Client: This site on a CopG family transcriptional regulator mixes hydrophobic helical surface with polar and charged side chains. How does a minibinder cover the first while satisfying the second?

The target sequence: MGSNMTRNVSIQTYLPKHVAAWVQDEANRAKQSRSQWIGAIVTDLFQGQEFREEGRRNVEHINRQLTFITVALDGLLLEHPDKSLRGRVHEAHRRKVTEADLEQGR

The starting binder: SSKEAIKKAIKEAGEDNPEIAERLLEAFDKGDDPGALEVAQEAVRKNEEIEKKNGLKESLKDLSYAKDEIEVTIDILKEDAARS

Predicted structure:
């Protein structure tokens, strides 16, 4: 009686005999039919693929923003009237990074 | 020269975030160093939030690197201002 606005689609496939037996055993352990178990596995794989692809796009976005921030900050330091500022910032930054690495036991 | 190269880099990187790019360009044209640093900090915070939401540990070190440089710059500018 209940129906979804979007219905599931049936897909058929053929598996080697020992793989089909394994699927049946796993479905039994999960208290699912073979169709339910296969469908859940494939759906999980698809969702995991979508998550990894989104993660890759987010990493690419962050890297572009790091380039933007780095160039902007260096430009600010290069154009600053106090010409010693850039050197002082880089030296202090190097020390801060080194202190952080030592605290992590590296 | 170097100023024009920086503006070009800001415009190119700002394609994904034109509001932040415009604010940074405005601060840069005014010589408003504190304003430019605040914009840079906001960009870092937004990307840290993306990192946390998506569990992206690979970018964390590089983002922390940029965050540390901004913080050091702010600290030095505050120290310089207090001495003048």
């Amino acid at each position: 009686m209940g129906s979804n606005m979007t219905r599931n689609v049936s897909i058929q496939t053929y598996l080697p005999k020992h793989v089909a037996a394994w699927v049946q055993d796993e479905a039994n352990r999960a208290k699912q039919s073979r169709s339910q178990w296969i469908g859940a596995i494939v759906t999980d794989l698809f969702q995991g693929q979508e998550f990894r692809e989104e993660g890759r796009r987010n990493v690419e976005h962050i890297n572009r923003q790091l380039t933007f921030i780095t160039v902007a900050l260096d430009g600010l330091l290069l154009e600053h009237p106090d010409k010693s500022l850039r050197g002082r910032v880089h030296e202090a930054h190097r020390r801060k990074v080194t202190e952080a690495d030592l605290e992590q036991g590296r | 020269s170097s100023k024009e190269a920086i503006k070009k880099a800001i415009k190119e990187a700002g394609e994904d975030n034109p509001e932040i790019a415009e604010r940074l360009l405005e601060a840069f044209d005014k010589g408003d160093d504190p304003g430019a640093l605040e914009v840079a900090q906001e960009a870092v915070r937004k990307n840290e939030e993306i990192e946390k939401k998506n569990g992206l540990k690979e970018s964390l070190k590089d983002l922390s690197y940029a965050k540390d440089e901004i913080e050091v710059t702010i600290d030095i500018l505050k120290e310089d201002a207090a001495r003048s």

Consultant: We can compare each variant with the best design so far, the template. All structures and changes in binding here are computed by a model, and none is measured.

Client: What does I20Q do in the first round?

Consultant: Predicted affinity is much higher, and this variant becomes the template. Ile20, in the binder's second helix, rests against target Phe68. Glutamine keeps that contact and adds a hydrogen bond to target Gln65, so its methylenes and amide tip appear to suit this mixed patch.

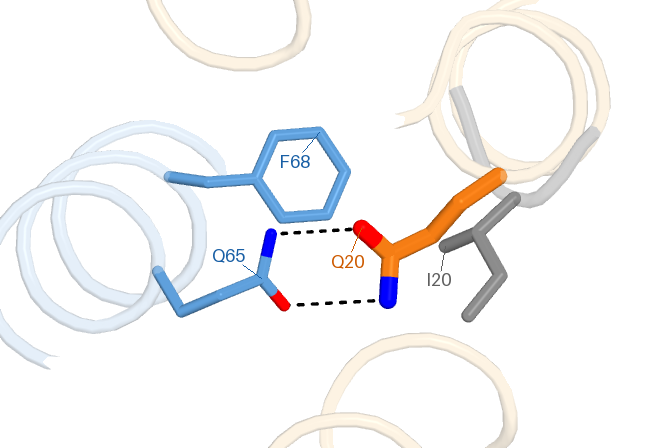
I20Q beside target Gln65 and Phe68, with the old side chain gray, the new one orange and target residues blue. The close-ups each come from a single predicted structure, whose polar contacts are dashed; a bond that most other predictions lack is treated as absent in the text.

Client: And Q20F, at the same position?

Consultant: The modelled interaction gets much weaker. Phenylalanine still meets target Phe68 but cannot hydrogen-bond to target Gln65. Binder Asn17 picks up that partner, apparently without making up the loss.

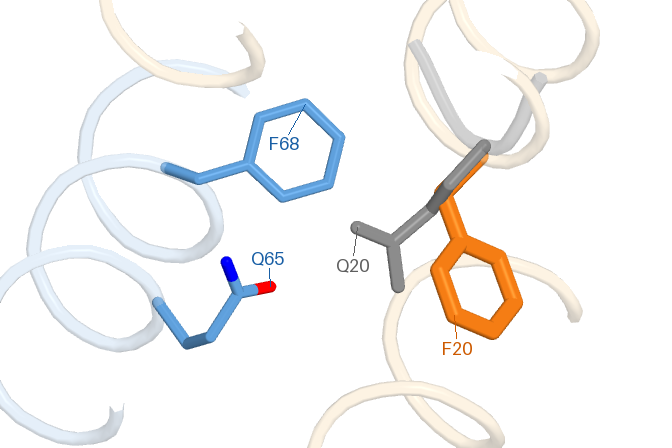
Q20F with target Gln65 and Phe68.

Client: What about D16H/N54Y?

Consultant: Predicted affinity is about the same, so the template stays. In the binder's loop, His16 touches target Arg64 without aspartate's salt bridge. In its third helix, Tyr54 trades a hydrogen bond to target Asn58 for one to target Glu54, and lies against both, along with Phe51 and Gly55. The mutations may offset each other, or neither may matter much.

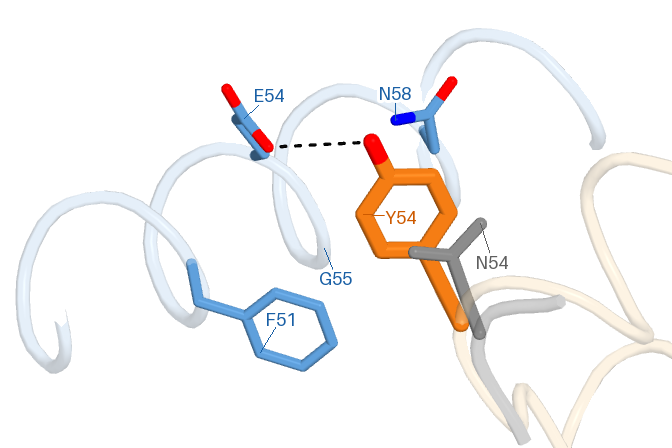
N54Y with target Phe51, Glu54, Gly55 and Asn58.

Client: How does V39F/L77N fare?

Consultant: It gives much lower predicted affinity. In the template, binder Val39 touches target Phe68, and binder Leu77 touches target Leu85. The variant cannot be placed reliably, so its contacts are unknown. Crowding by the ring and loss of a hydrophobic contact are both plausible.

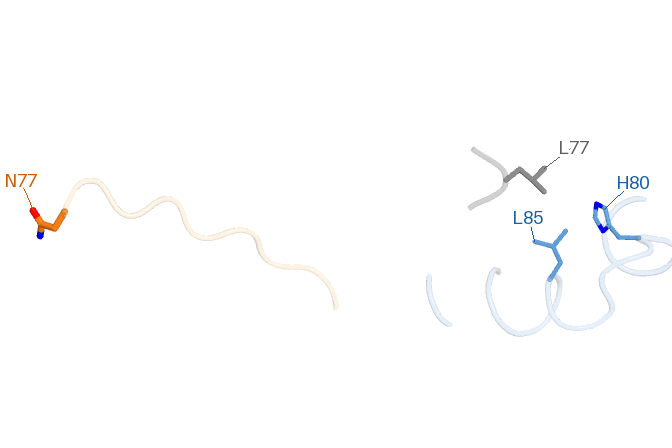
L77N laid onto the template's pose, with target His80 and Leu85.

Client: What happens with I10L/D80L?

Consultant: The modelled interaction is far weaker, with no dependable bound arrangement. In the template, binder Ile10 only grazes target Phe68 and Val71, while binder Asp80 forms a salt bridge with target Arg88 near the like-charged Asp82. Leucine would remove that attraction along with the repulsion, but neither mutation can be blamed alone.

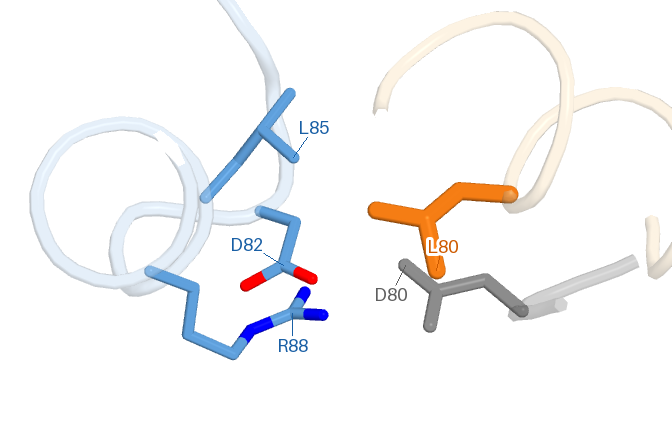
D80L laid onto the template's pose, with target Asp82, Leu85 and Arg88.

Client: And D16S/E69F?

Consultant: Predicted affinity is much lower. Binder Ser16 loses target Arg64 and only brushes His61. In the binder's fourth helix, Glu69 lies against target Leu73 and His93; phenylalanine keeps His93 and reaches target Thr70, Asp74, Leu77, Val89 and His90. A wider footprint is evidently no guarantee of a better fit.

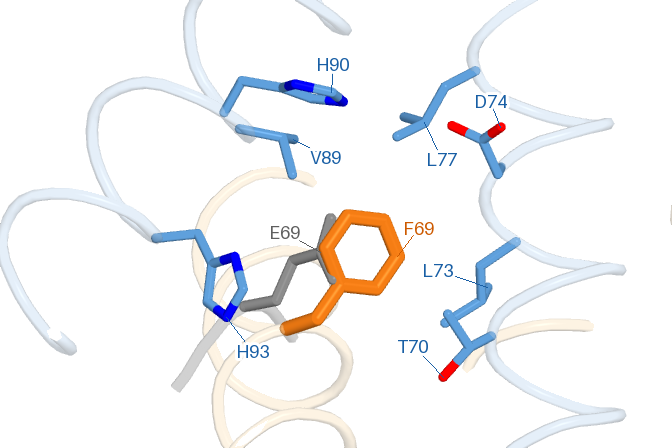
E69F with target Thr70, Leu73, Asp74, Leu77, Val89, His90 and His93.

Client: What comes of Q20M/N47H?

Consultant: The modelled interaction weakens greatly, and no trustworthy pose emerges. In the template, binder Gln20 and Asn47 both hydrogen-bond to target Gln65, and Asn47 also bonds to target His61. Replacing both amides probably disrupts this network, though their shares cannot be separated.

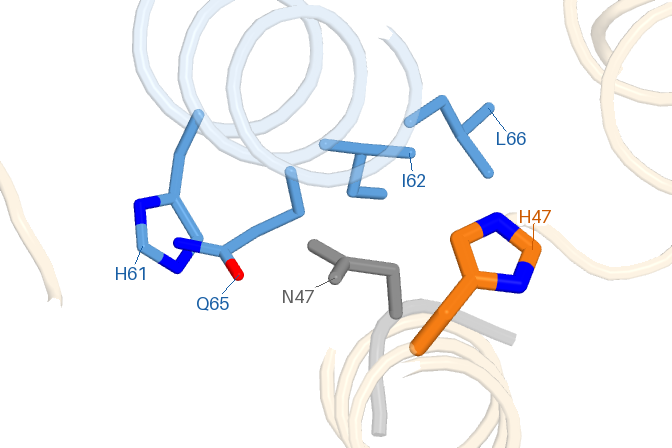
N47H with target His61, Ile62, Gln65 and Leu66.

Client: What about D16Q alone?

Consultant: Predicted affinity is essentially unchanged. Binder Gln16 still lies against target Arg64 but forms no salt bridge, which suggests that the charge on this loop contributes little.

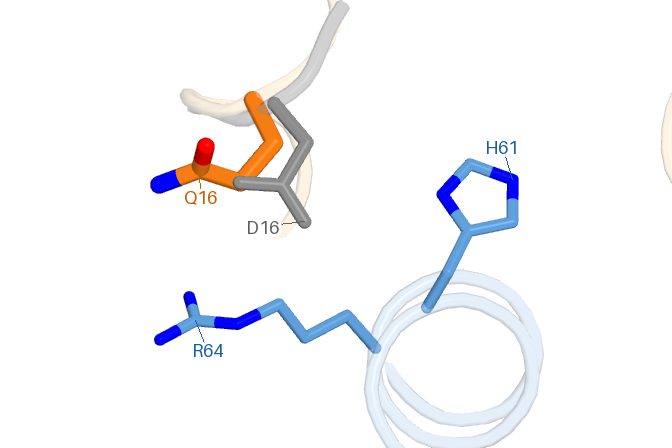
D16Q with target His61 and Arg64.

Client: How does the round with Q20L/V72A go?

Consultant: Predicted affinity is far lower, and the variant has no reliable placement. Leucine cannot supply binder Gln20's hydrogen bond, and alanine shortens binder Val72, which sits against target Val89 and Ala92. Either loss could matter.

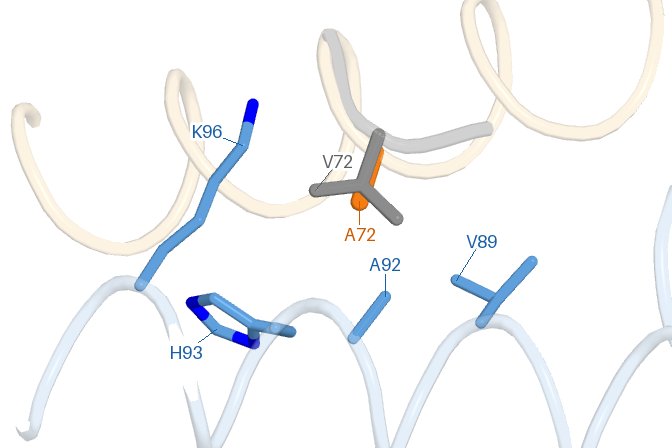
V72A with target Val89, Ala92, His93 and Lys96.

Client: And L37I?

Consultant: The modelled interaction gets much weaker. Leu37, in the binder's third helix, touches target Leu76, whereas isoleucine holds no steady contact. Binder Asn47 also loses its bond to target His61. The two side chains are isomers, so shape seems to matter here: branching nearer the backbone may spoil the reach.

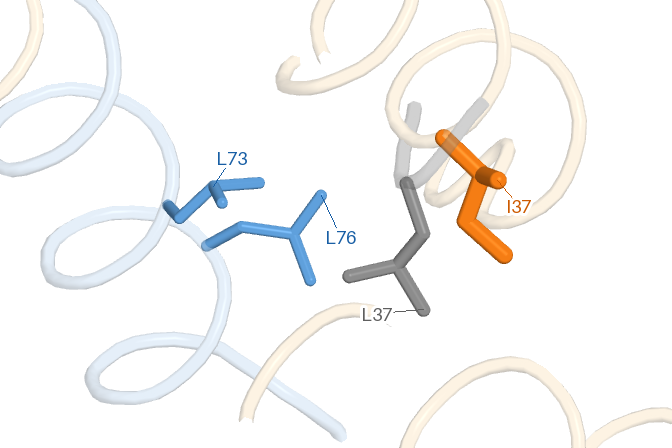
L37I with target Leu73 and Leu76.

Client: What does A21F/N47L do?

Consultant: Much lower predicted affinity results. Binder Ala21 grazes target Phe68, but phenylalanine finds no lasting partner. Binder Leu47 stays against target Ile62 and Gln65 without asparagine's hydrogen bonds, and binder Gln20 loses both Gln65 and Phe68. Damage to that polar network is a likely cause, from either mutation or both.

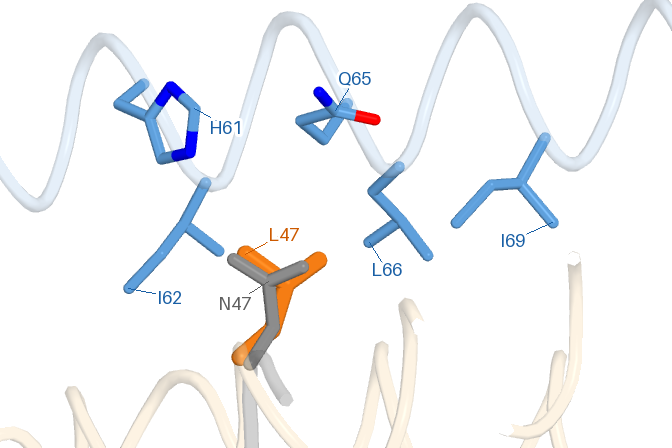
N47L with target His61, Ile62, Gln65, Leu66 and Ile69.

Client: What about I70V?

Consultant: Predicted affinity is lower. This position in the binder's fourth helix touches target Leu73 with either side chain, and some contacts appear elsewhere, so the contacts do not explain the decline.

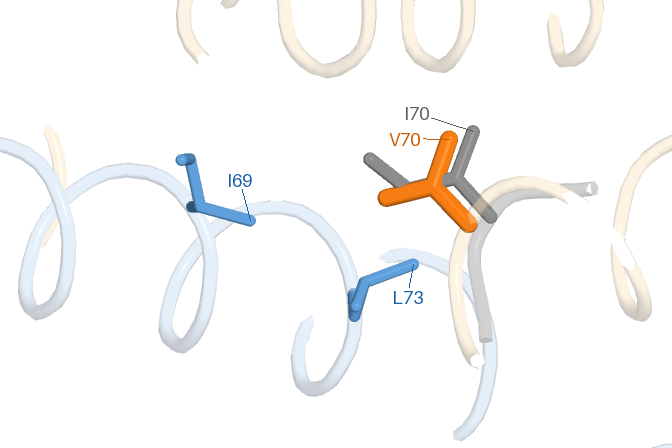
I70V with target Ile69 and Leu73.

Client: And E69F by itself?

Consultant: The modelled interaction gets weaker. The ring again gives up target Leu73 for a broader patch including Asp74, and binder Leu37 loses target Leu76. Its bulk may disturb neighboring packing. The loss is smaller than with D16S/E69F, suggesting that serine adds a cost in that pair.

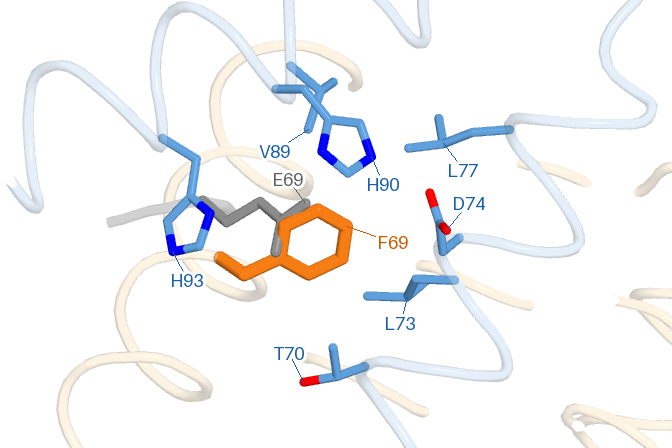
E69F among target Thr70, Leu73, Asp74, Leu77, Val89, His90 and His93.

Client: How does L24F/A40L fare?

Consultant: Predicted affinity is higher, and both mutations join I20Q in the template. In the binder's second helix, Phe24 keeps leucine's contacts with target Phe68 and Ala72 and adds Leu76. In its third, Ala40 only skims target Ile69, whereas Leu40 reaches Phe68, Ala72 and Leu73. The larger side chains probably fill space over this hydrophobic face, with the credit belonging to the pair.

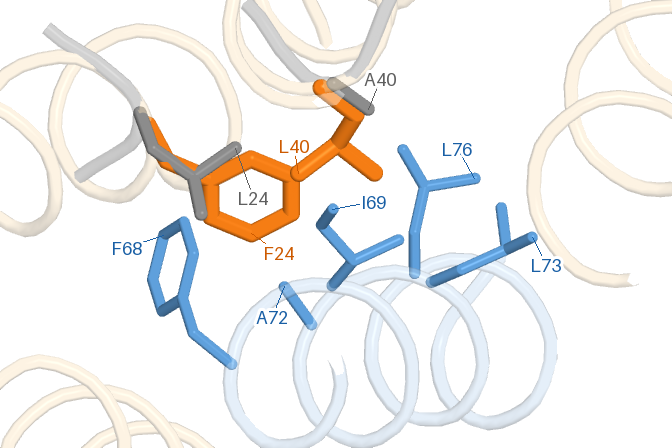
L24F/A40L with target Phe68, Ile69, Ala72, Leu73 and Leu76.

Client: What happens with N17D?

Consultant: The modelled interaction holds steady. Asn17, in the binder's loop, has no stable target contact, and aspartate only brushes target Gln65, so there seems little to gain or lose.

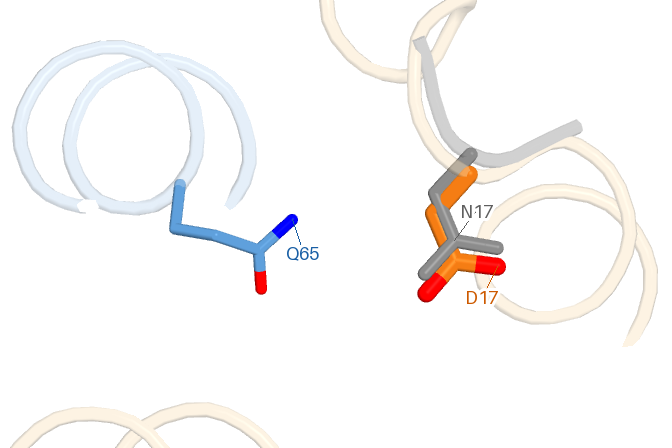
N17D with target Gln65.

Client: And D62T?

Consultant: Predicted affinity stays level. Both side chains touch target Leu66 from the binder's fourth helix, so the charge appears dispensable. Binder Leu40 gains contact with target Ile69, without evident benefit.

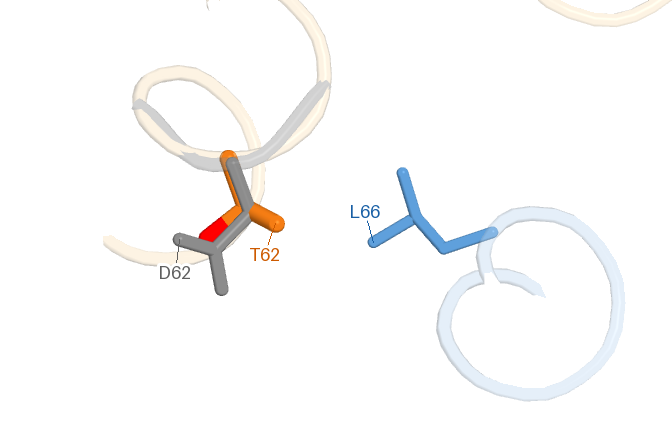
D62T with target Leu66.

Client: What does L56N do?

Consultant: It leaves predicted affinity about the same. Binder Leu56 leans from a loop onto target Asn58 and Val59, and asparagine lets those contacts go. They probably bear little load.

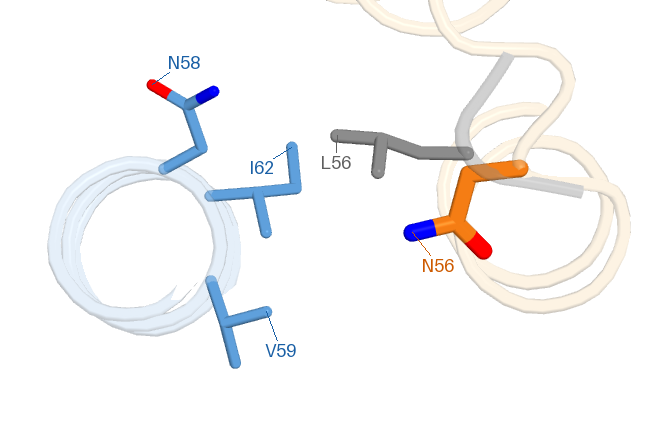
L56N with target Asn58, Val59 and Ile62.

Client: How about A13R/D16N?

Consultant: There is no appreciable change in the modelled interaction. Arg13, in the binder's first helix, meets target Thr67 and Val71 just as alanine does. Binder Asn16 keeps touching target Arg64 without the salt bridge, echoing D16Q.

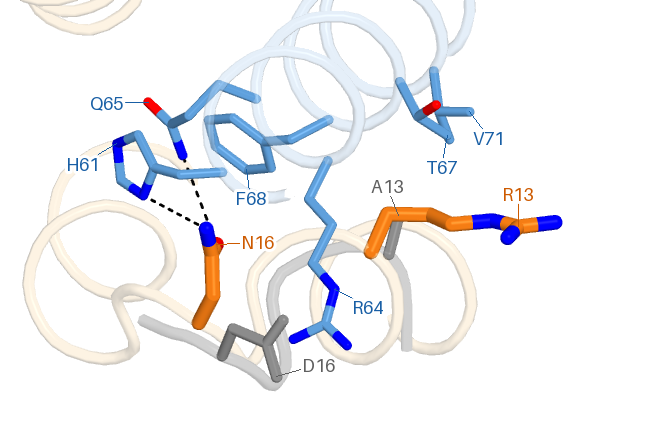
A13R/D16N with target His61, Arg64, Gln65, Thr67, Phe68 and Val71.

Client: And I10V/E69S?

Consultant: Predicted affinity is about level, so the template stays. Binder Val10 keeps isoleucine's contacts with target Val71 and Ala72 and adds Phe68, which binder Phe24 loses. Binder Ser69 retains target His93 but gives up Leu73 and a hydrogen bond to His90. Glutamate may be dispensable here, unless the valine compensates.

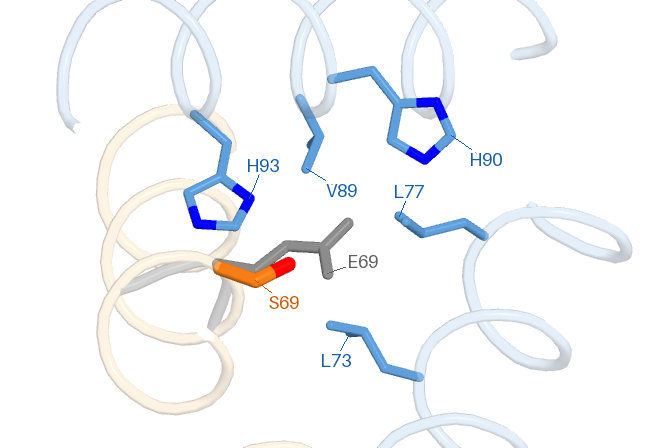
E69S with target Leu73, Leu77, Val89, His90 and His93.

Client: Which design ranks best overall?

Consultant: The one carrying I20Q/L24F/A40L, with a confidently modelled interface and much higher predicted affinity than the start.

Its sequence: SSKEAIKKAIKEAGEDNPEQAERFLEAFDKGDDPGALEVLQEAVRKNEEIEKKNGLKESLKDLSYAKDEIEVTIDILKEDAARS

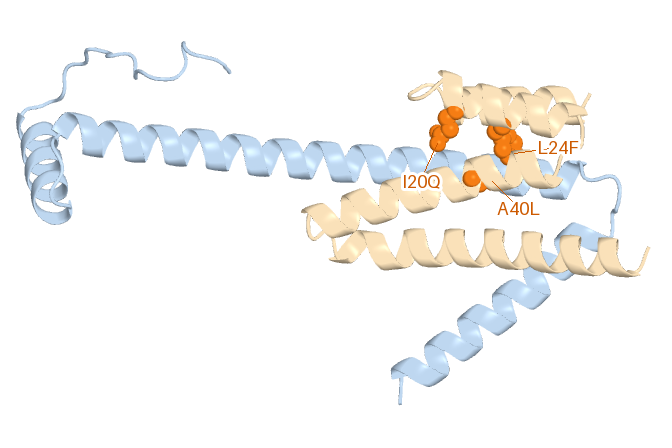
The final complex, with the target pale blue, the binder pale orange and side chains that differ from the start as orange spheres.

Client: What does this target want from a binder?

Consultant: The predictions favor hydrogen-bonding amides beside a well-filled hydrophobic patch. Binder Gln20 bonds to target Gln65 while touching Phe68. Binder Asn47 bonds to target His61 and Gln65, though its importance is inferred only from paired mutations. Binder Phe24, Leu37 and Leu40 provide large nonpolar side chains over target Phe68, Ala72, Leu73 and Leu76. Farther along, binder Val72, Ile76 and Leu77 cover target Leu85, Val89 and Ala92, although no round isolates their contributions.

The predictions tolerate the tested changes at binder positions 17, 56 and 62, and those at 16 that keep contact with target Arg64. On the binder, they argue against a purely hydrophobic side chain at 20, isoleucine at 37, phenylalanine at 69 and shortening Ile70 to valine.